A protein surface built largely from β-strands poses a mixed chemical problem. Its exposed backbone needs hydrogen-bond partners, while aromatic, aliphatic and charged side chains lie close together, and a binder must cover them without stranding a polar group. Our target was such a protein, the toxin-antitoxin system YwqK family antitoxin from Flavobacterium.

The target sequence: MRIKKIAPKIFALLFILTLSGCKTNRIRKNERVGRWVEFDTIEGKIYKSVGRYRNGIGKGTHRQFSDKKLVREEKYKNDICHTIYYHENGKVMTEGYTKMVVTEKEIHWFYNGDWKFYNENGQLLGIRTYENGNAINEIEIQQ

The starting binder, a 78-residue miniprotein: MDIKVNVKEVVNEALEIAKKYEPKPLSKEETIKAFENTLKQVVENIGKGGMFEKAKTQREIALLVVKFLKQFGYLKEK

The predicted pose of the binder on its target:
């Protein structure tokens, strides 16, 4: 009985199965699908962005990293996005909501609602309230 | 933050940038659908992480449209 001829086929099958579970950056019918990992350079710093797409549209949680540290997180729900920026120590720096309105004529992306600002110790420093991208109120928290 | 960008101006600028590349030979109808599908995907993702978050001006969005047209194989380097 020649086990060697059978073993290569088994390894090839197992290898194929593991590869199909790890694919990123896929395009299907000219649309982004599944998990995407991308790199951008902004002002000399390299950022890694990780997110998921369904039918070409980003869904769920999208994350951005610099020097392997989480710097921004976005959580999409309908037409609003909860956006979180982090200090280098991993604590929340700033968080709030964005909204995007797209028509045939205009793309309008703006801050909306309360945006909270924190120091590196996690203490709330203040709240800025936006309506359609315009700051309409600001509260500074005394320490 | 309050970012407003005109869609027609984005399209016109993307078409101007695209002149640097070799287009895929498509019918008029196929070309329009390719552009519309590409534009939709760019526009629906503006403000999301990575390249979409930094695309805040007409030119930056037009460059994304061209990048996606290349990624989908509608444009090639000359």
């Amino acid at each position: 009985m020649r086990i060697k001829k059978i073993a290569p086929k088994i390894f090839a099958l197992l290898f194929i199965l593991t590869l199909s579970g790890c694919k990123t950056n896929r395009i299907r019918k000219n649309e982004r699908v599944g998990r995407w990992v991308e790199f951008d350079t902004i002002e000399g710093k390299i950022y890694k962005s990780v997110g998921r797409y369904r039918n070409g549209i980003g869904k769920g949680t999208h994350r951005q990293f610099s020097d392997k540290k989480l710097v921004r997180e976005e959580k999409y729900k309908n037409d609003i996005c909860h956006t979180i920026y982090y200090h280098e120590n991993g604590k929340v720096m700033t968080e709030g909501y964005t909204k995007m309105v797209v028509t045939e004529k205009e793309i309008h992306w703006f801050y909306n609602g309360d945006w909270k600002f924190y120091n590196e110790n996690g203490q709330l420093l203040g709240i800025r309230t936006y309506e359609n991208g315009n700051a309409i109120n600001e509260i500074e928290i005394q320490q | 933050m309050d970012i407003k960008v005109n869609v027609k101006e984005v399209v016109n600028e993307a078409l101007e940038i695209a002149k640097k590349y070799e287009p895929k030979p498509l019918s008029k109808e196929e070309t329009i659908k390719a552009f519309e599908n590409t534009l939709k995907q760019v526009v629906e993702n503006i403000g999301k992480g990575g390249m979409f978050e930094k695309a805040k001006t007409q030119r930056e969005i037009a460059l994304l449209v061209v990048k996606f047209l290349k990624q989908f194989g509608y444009l090639k380097e000359k």

Every structure and every verdict on binding here came from a computed interface, not from a measurement.

At the start, the binder's first strand paired with the target backbone around I107 and W109, its second helix lay across target Y53 and I57, and its third helix reached target I27 and N30. A script made changes to the best design so far, which we will call the template.

## Design 1: positions 6 and 50

Changing N to W at position 6 and G to H at position 50 sent computed binding sharply down. Binder N6 had only grazed target K105, while G50, in a loop, had made a backbone hydrogen bond to target S49. The new design could not be placed reliably. The loop may have needed glycine's flexibility, but either change could have been responsible.

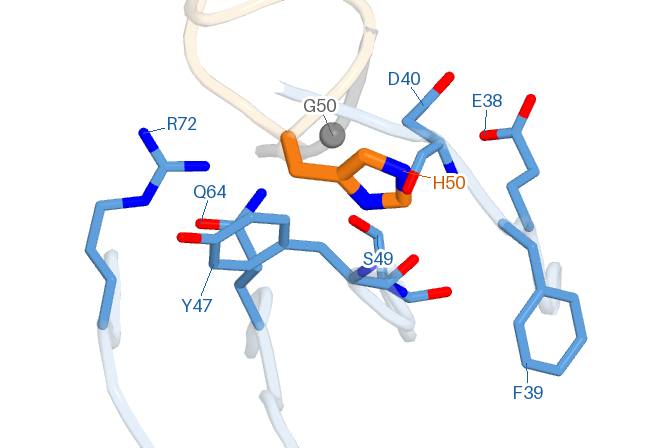
G to H at position 50 near target D40, Y47 and S49, with the old residue gray, the new one orange and the target blue. Here and below, any dashes link polar atoms that lie close in one sampled model; the text goes by what most predictions agree on, which may be fewer bonds.

## Design 2: position 48

With K to E at position 48, computed binding fell steeply. This second-helix lysine had hydrogen-bonded to the backbone of target G58 and leaned on target Y76. Glutamate left no dependable pose, perhaps because it brought negative charge near target E74.

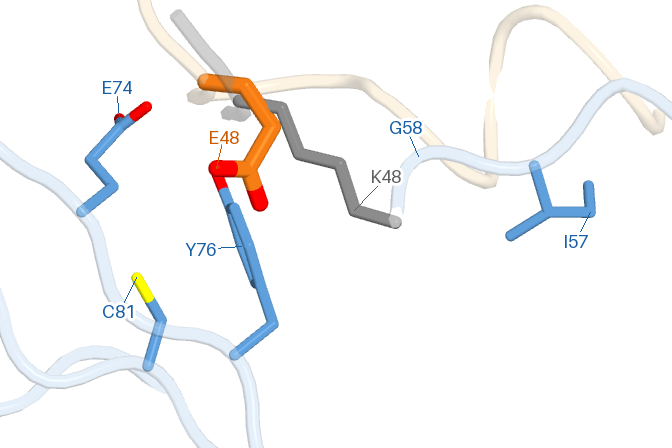
K to E at position 48, with target G58, E74 and Y76.

## Design 3: position 45

Computed binding went up greatly with N to Q at position 45. From the second helix, asparagine had rested on target Y53 and hydrogen-bonded to the target backbone at G56 and G58. Glutamine, one methylene longer, bonded to Y53 itself. The binder shifted, losing some helix contacts while its M1 gained a backbone bond to target G133. The longer reach plausibly allowed a better seating, and this became the template.

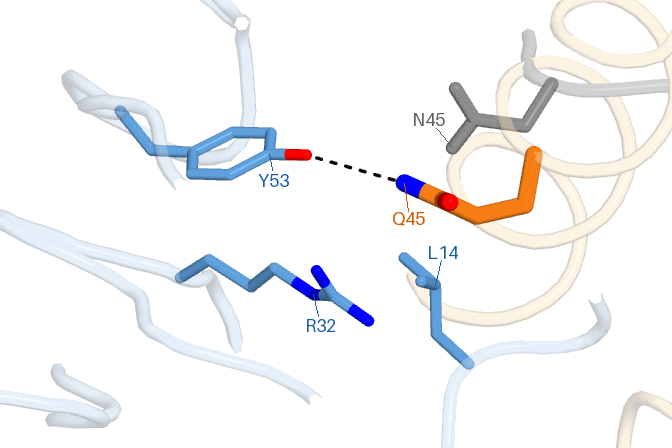
N to Q at position 45, with target L14, R32 and Y53.

## Design 4: positions 45 and 49

Pairing Q to W at position 45 with G to F at position 49 brought computed binding down. Both rings found partners, tryptophan on target D40 and phenylalanine on target I42, Y47 and Q64, where glycine had touched little. But the hydrogen bond to target Y53 was gone, and the added bulk may not have repaid it.

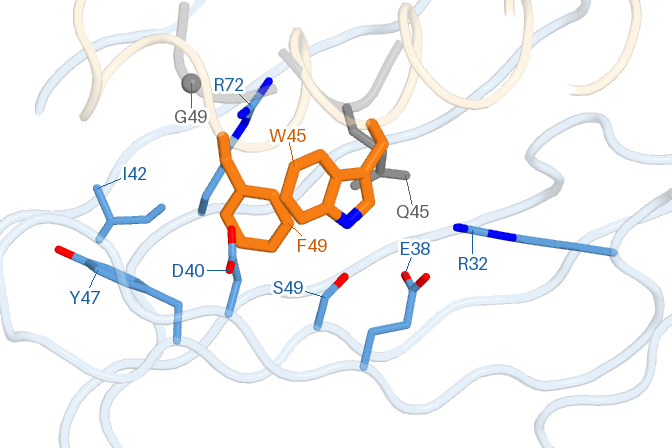
Q to W at position 45 and G to F at position 49, with target D40, I42 and Y47.

## Design 5: position 1

M to A at position 1 produced a large drop in computed binding. Methionine had lain against target W109 and Y111, with backbone bonds to target Y111 and G133. Alanine could in principle keep those bonds, yet no reliable complex emerged, suggesting that the long nonpolar side chain mattered.

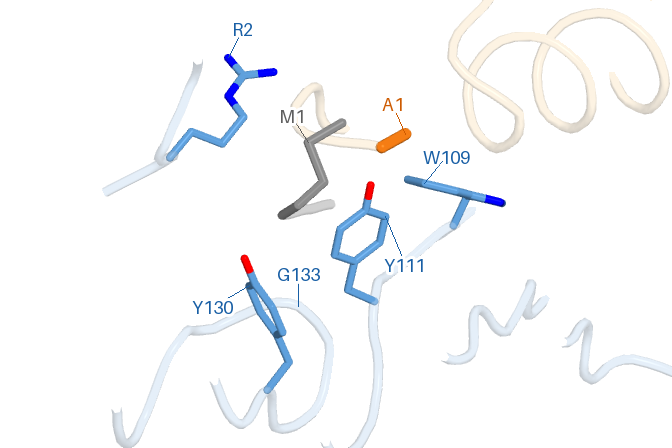
M to A at position 1, with target W109, Y111 and G133.

## Design 6: positions 2 and 72

After D to K at position 2 and F to L at position 72, computed binding went far down. Aspartate had hydrogen-bonded to target H108, and phenylalanine had nestled against target I16, I27 and W36. Lysine cannot accept that bond and leucine covers less surface, but without a trustworthy pose the cause stayed open.

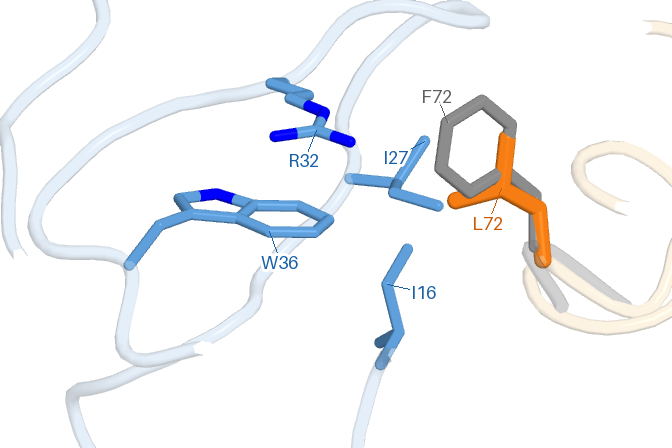
F to L at position 72, with target I16, I27 and W36.

## Design 7: positions 37 and 52

N to D at position 37, together with F to D at position 52, lowered computed binding greatly. The first turned a marginal contact into a negative charge beside target E31. The second gave up packing against target P8, Y85 and M93. Repulsion and lost nonpolar contact could both have contributed.

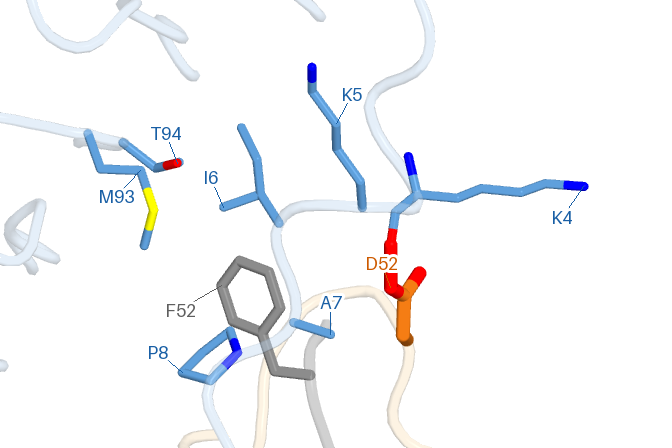
F to D at position 52, with target K4, P8 and M93.

## Design 8: position 4

Computed binding dropped heavily with K to N at position 4. In the first strand, lysine had stretched along target E106 and H108. Asparagine held no lasting contact, and the binder moved. Lysine's length, and perhaps its charge near the glutamate, seemed to support the strand pairing.

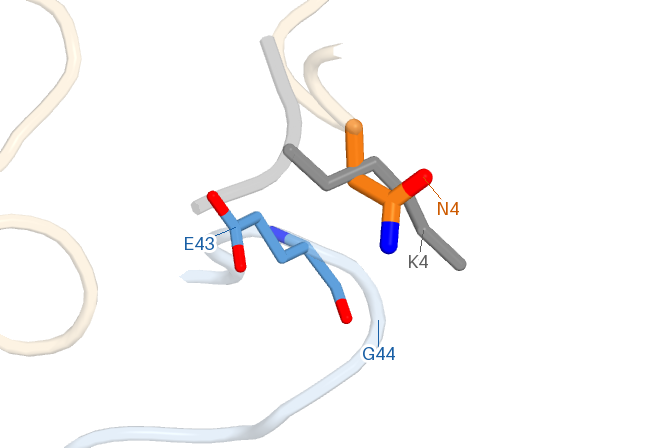
K to N at position 4, with target E43 and G44.

## Design 9: positions 2 and 51

Combining D to K at position 2 with M to P at position 51 drove computed binding far down. No credible pose remained. Besides removing the aspartate that bonded to target H108, this replaced a methionine that touched target Y111 and F117 and made a backbone bond to the former. Proline lacks a backbone NH and may have distorted the second strand.

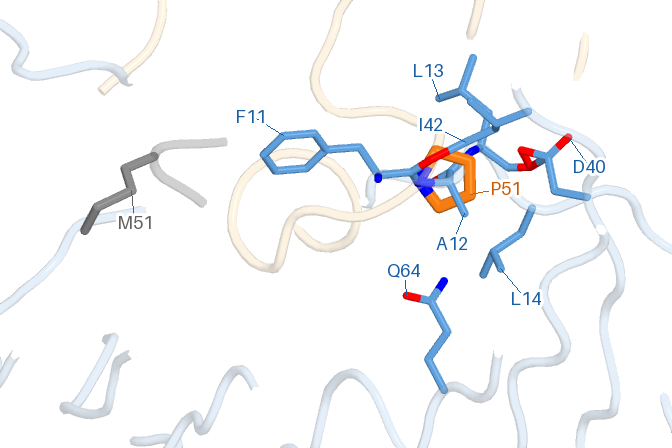
M to P at position 51, with target F11, L13 and I42.

## Design 10: positions 3 and 53

I to Y at position 3 came with E to I at position 53, and computed binding fell sharply. Tyrosine kept the backbone bond to target W109 but lost isoleucine's packing against it, and the pose changed. Position 53 hardly met the target before or after, though an indirect effect remained possible.

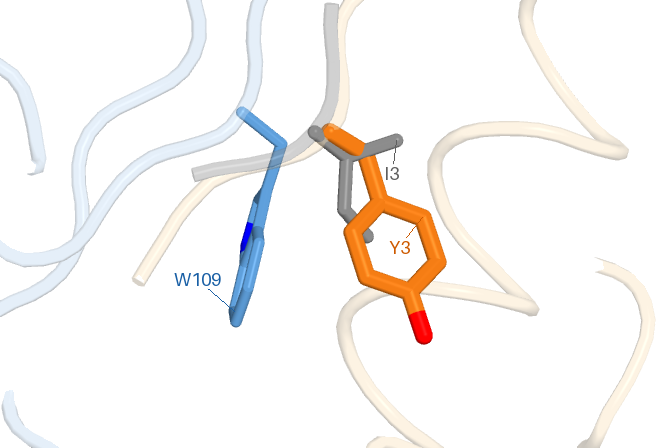
I to Y at position 3, with target W109.

## Design 11: positions 37 and 72

Computed binding went down with N to D at position 37 and F to R at position 72. Aspartate again sat near target E31, while arginine traded phenylalanine's nonpolar contacts for a salt bridge to that same glutamate. In the shifted pose, the ion pair apparently did not cover the losses.

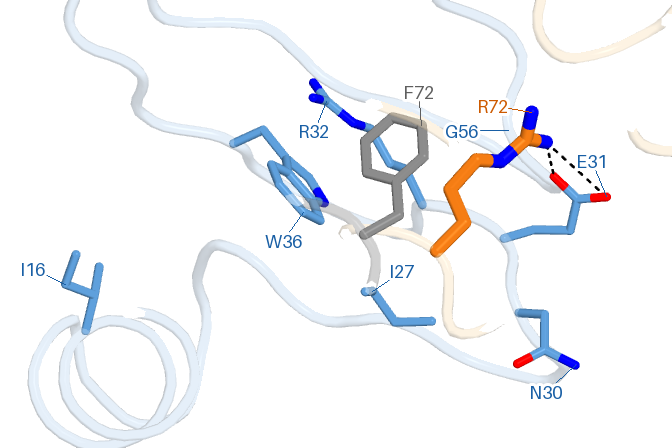
F to R at position 72, with target I27, E31 and W36.

## Design 12: positions 1 and 43

M to K at position 1 and V to L at position 43 took computed binding steeply down. Methionine had covered target W109 and Y111, and valine had touched target I107. The binder now had no well-defined placement. That echoed the alanine result at position 1, although the larger leucine might also have interfered.

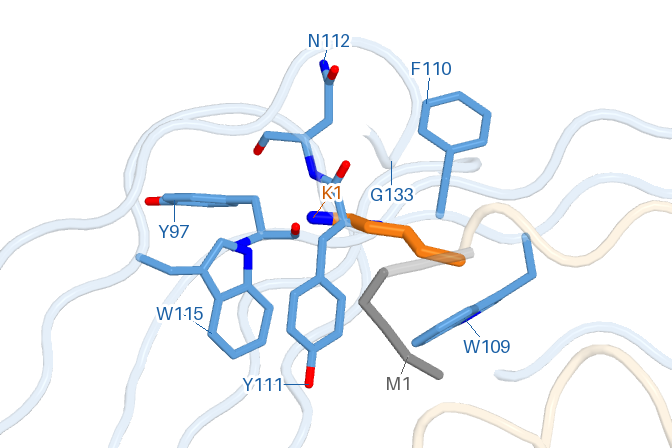
M to K at position 1, with target W109, F110 and Y111.

## Design 13: positions 2 and 51

With D to L at position 2 and M to Y at position 51, computed binding went down a long way. Leucine still touched target F110 but could not hydrogen-bond to target H108. Tyrosine met target I42 instead of Y111 and F117. As the binder moved, its M1 lost the backbone bond to target Y111, suggesting a loosened strand end.

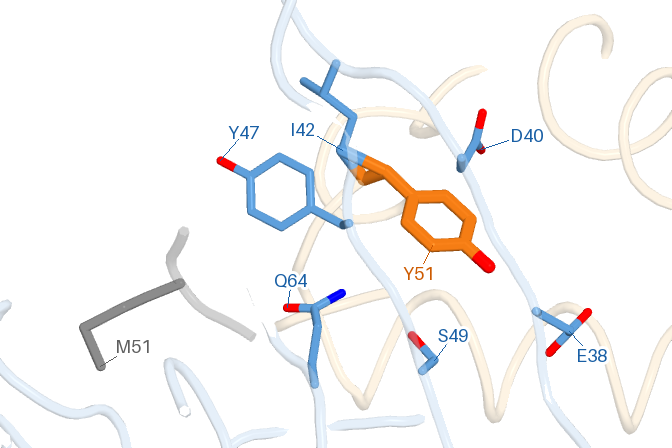
M to Y at position 51, with target D40, I42 and Y47.

## Design 14: positions 3 and 48

I to Y at position 3 plus K to A at position 48 gave a large fall in computed binding. This time tyrosine kept both kinds of contact with target W109. In the template, lysine had hydrogen-bonded to target H62 and Y76 and formed a salt bridge with target E74. Alanine lost all of these, a likely cause, though it was not tested alone.

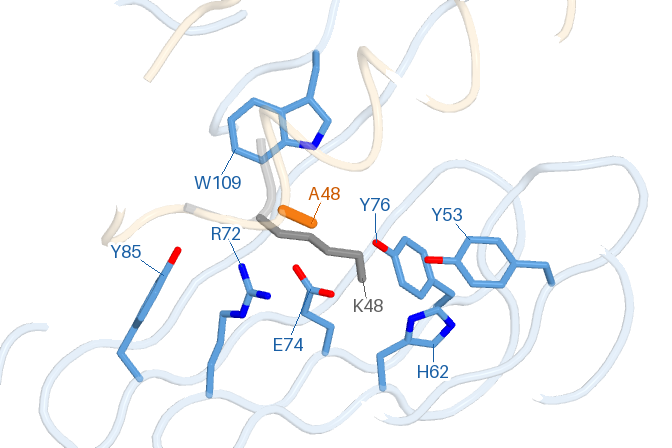
K to A at position 48, with target H62, E74 and Y76.

## Design 15: positions 41 and 74

Changing Q to R at position 41 and Y to E at position 74 moved computed binding down. Glutamine had hydrogen-bonded to target R32, whereas arginine set a like charge beside it, despite gaining a salt bridge to target E38. Glutamate lost tyrosine's hydrogen bonds to target N30. Either exchange could have been costly.

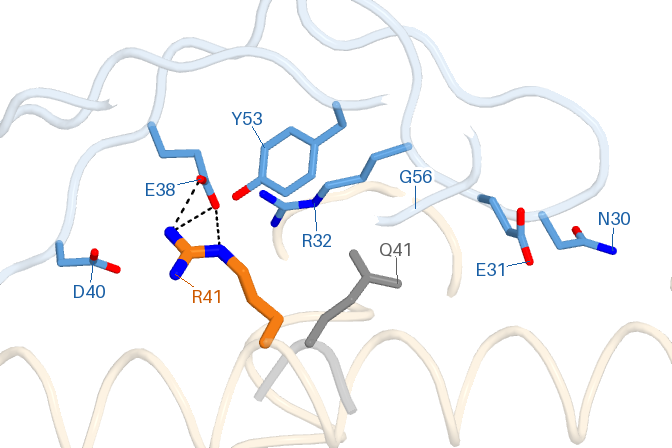
Q to R at position 41, with target N30, R32 and E38.

## Design 16: positions 6 and 44

With N to D at position 6 and E to F at position 44, computed binding went up. Position 6 only brushed target K105 in either form. At position 44, glutamate's hydrogen bond to target Y76 gave way to a ring lodged among target Y53, I57, G58, Y76, M100 and W109. Filling this largely nonpolar hollow was the likelier explanation, though neither change was isolated. Both were carried into the template.

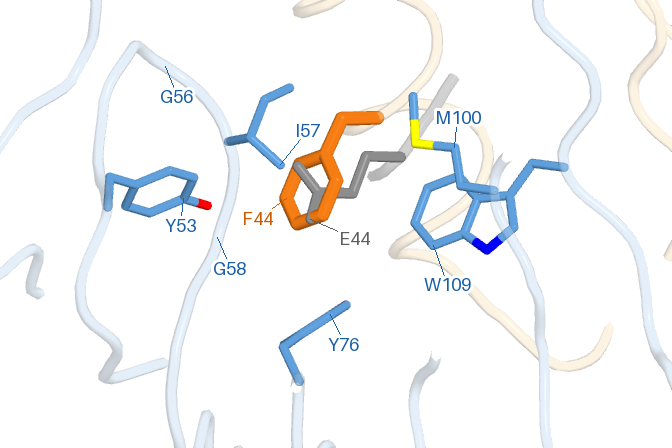
E to F at position 44, with target Y53, I57, Y76, M100 and W109.

## Design 17: position 48

K to Y at position 48 pulled computed binding far down. Although close to target R72, lysine had maintained its hydrogen bond to target H62 and salt bridge to target E74. Tyrosine yielded no convincing complex. Alongside the glutamate and alanine designs, this pointed to a need for a long, positively charged side chain.

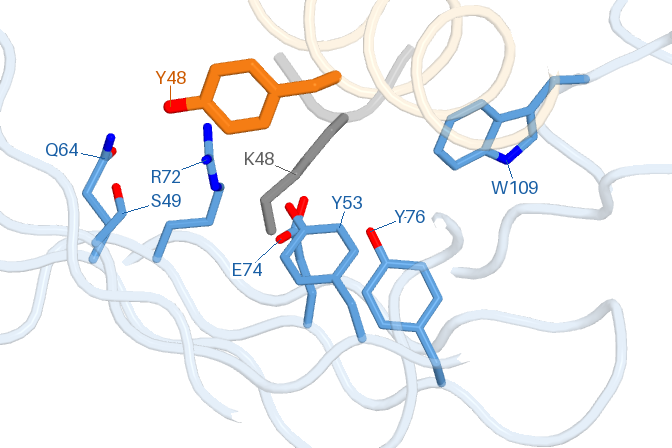
K to Y at position 48, with target R72, E74 and Y76.

## What the predictions favored

The best overall was design 16, which carried D6, F44 and Q45 and had computed binding far above the start. Its sequence: MDIKVDVKEVVNEALEIAKKYEPKPLSKEETIKAFENTLKQVVFQIGKGGMFEKAKTQREIALLVVKFLKQFGYLKEK

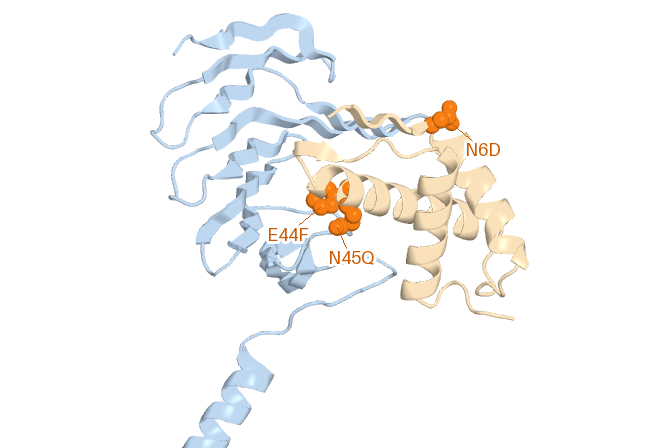
The whole complex, with the target pale blue, the binder pale orange and the changed binder side chains D6, F44 and Q45 as orange spheres.

The predictions favored a first strand paired with the target backbone and supported by its side chains: a long nonpolar methionine at position 1, a hydrogen-bond acceptor at 2 for target H108, probably isoleucine at 3, and a long lysine at 4. On the binder's second helix, they favored an aromatic ring at 44 for the nonpolar hollow, an amide at 45 long enough to bond to target Y53, and lysine at 48 for target H62 and E74.

They disfavored shortening binder positions 1 and 4 or replacing that helix lysine. Less certainly, since these changes came in pairs, they disfavored giving up binder M51 or F72 and placing like charges beside target E31 or R32.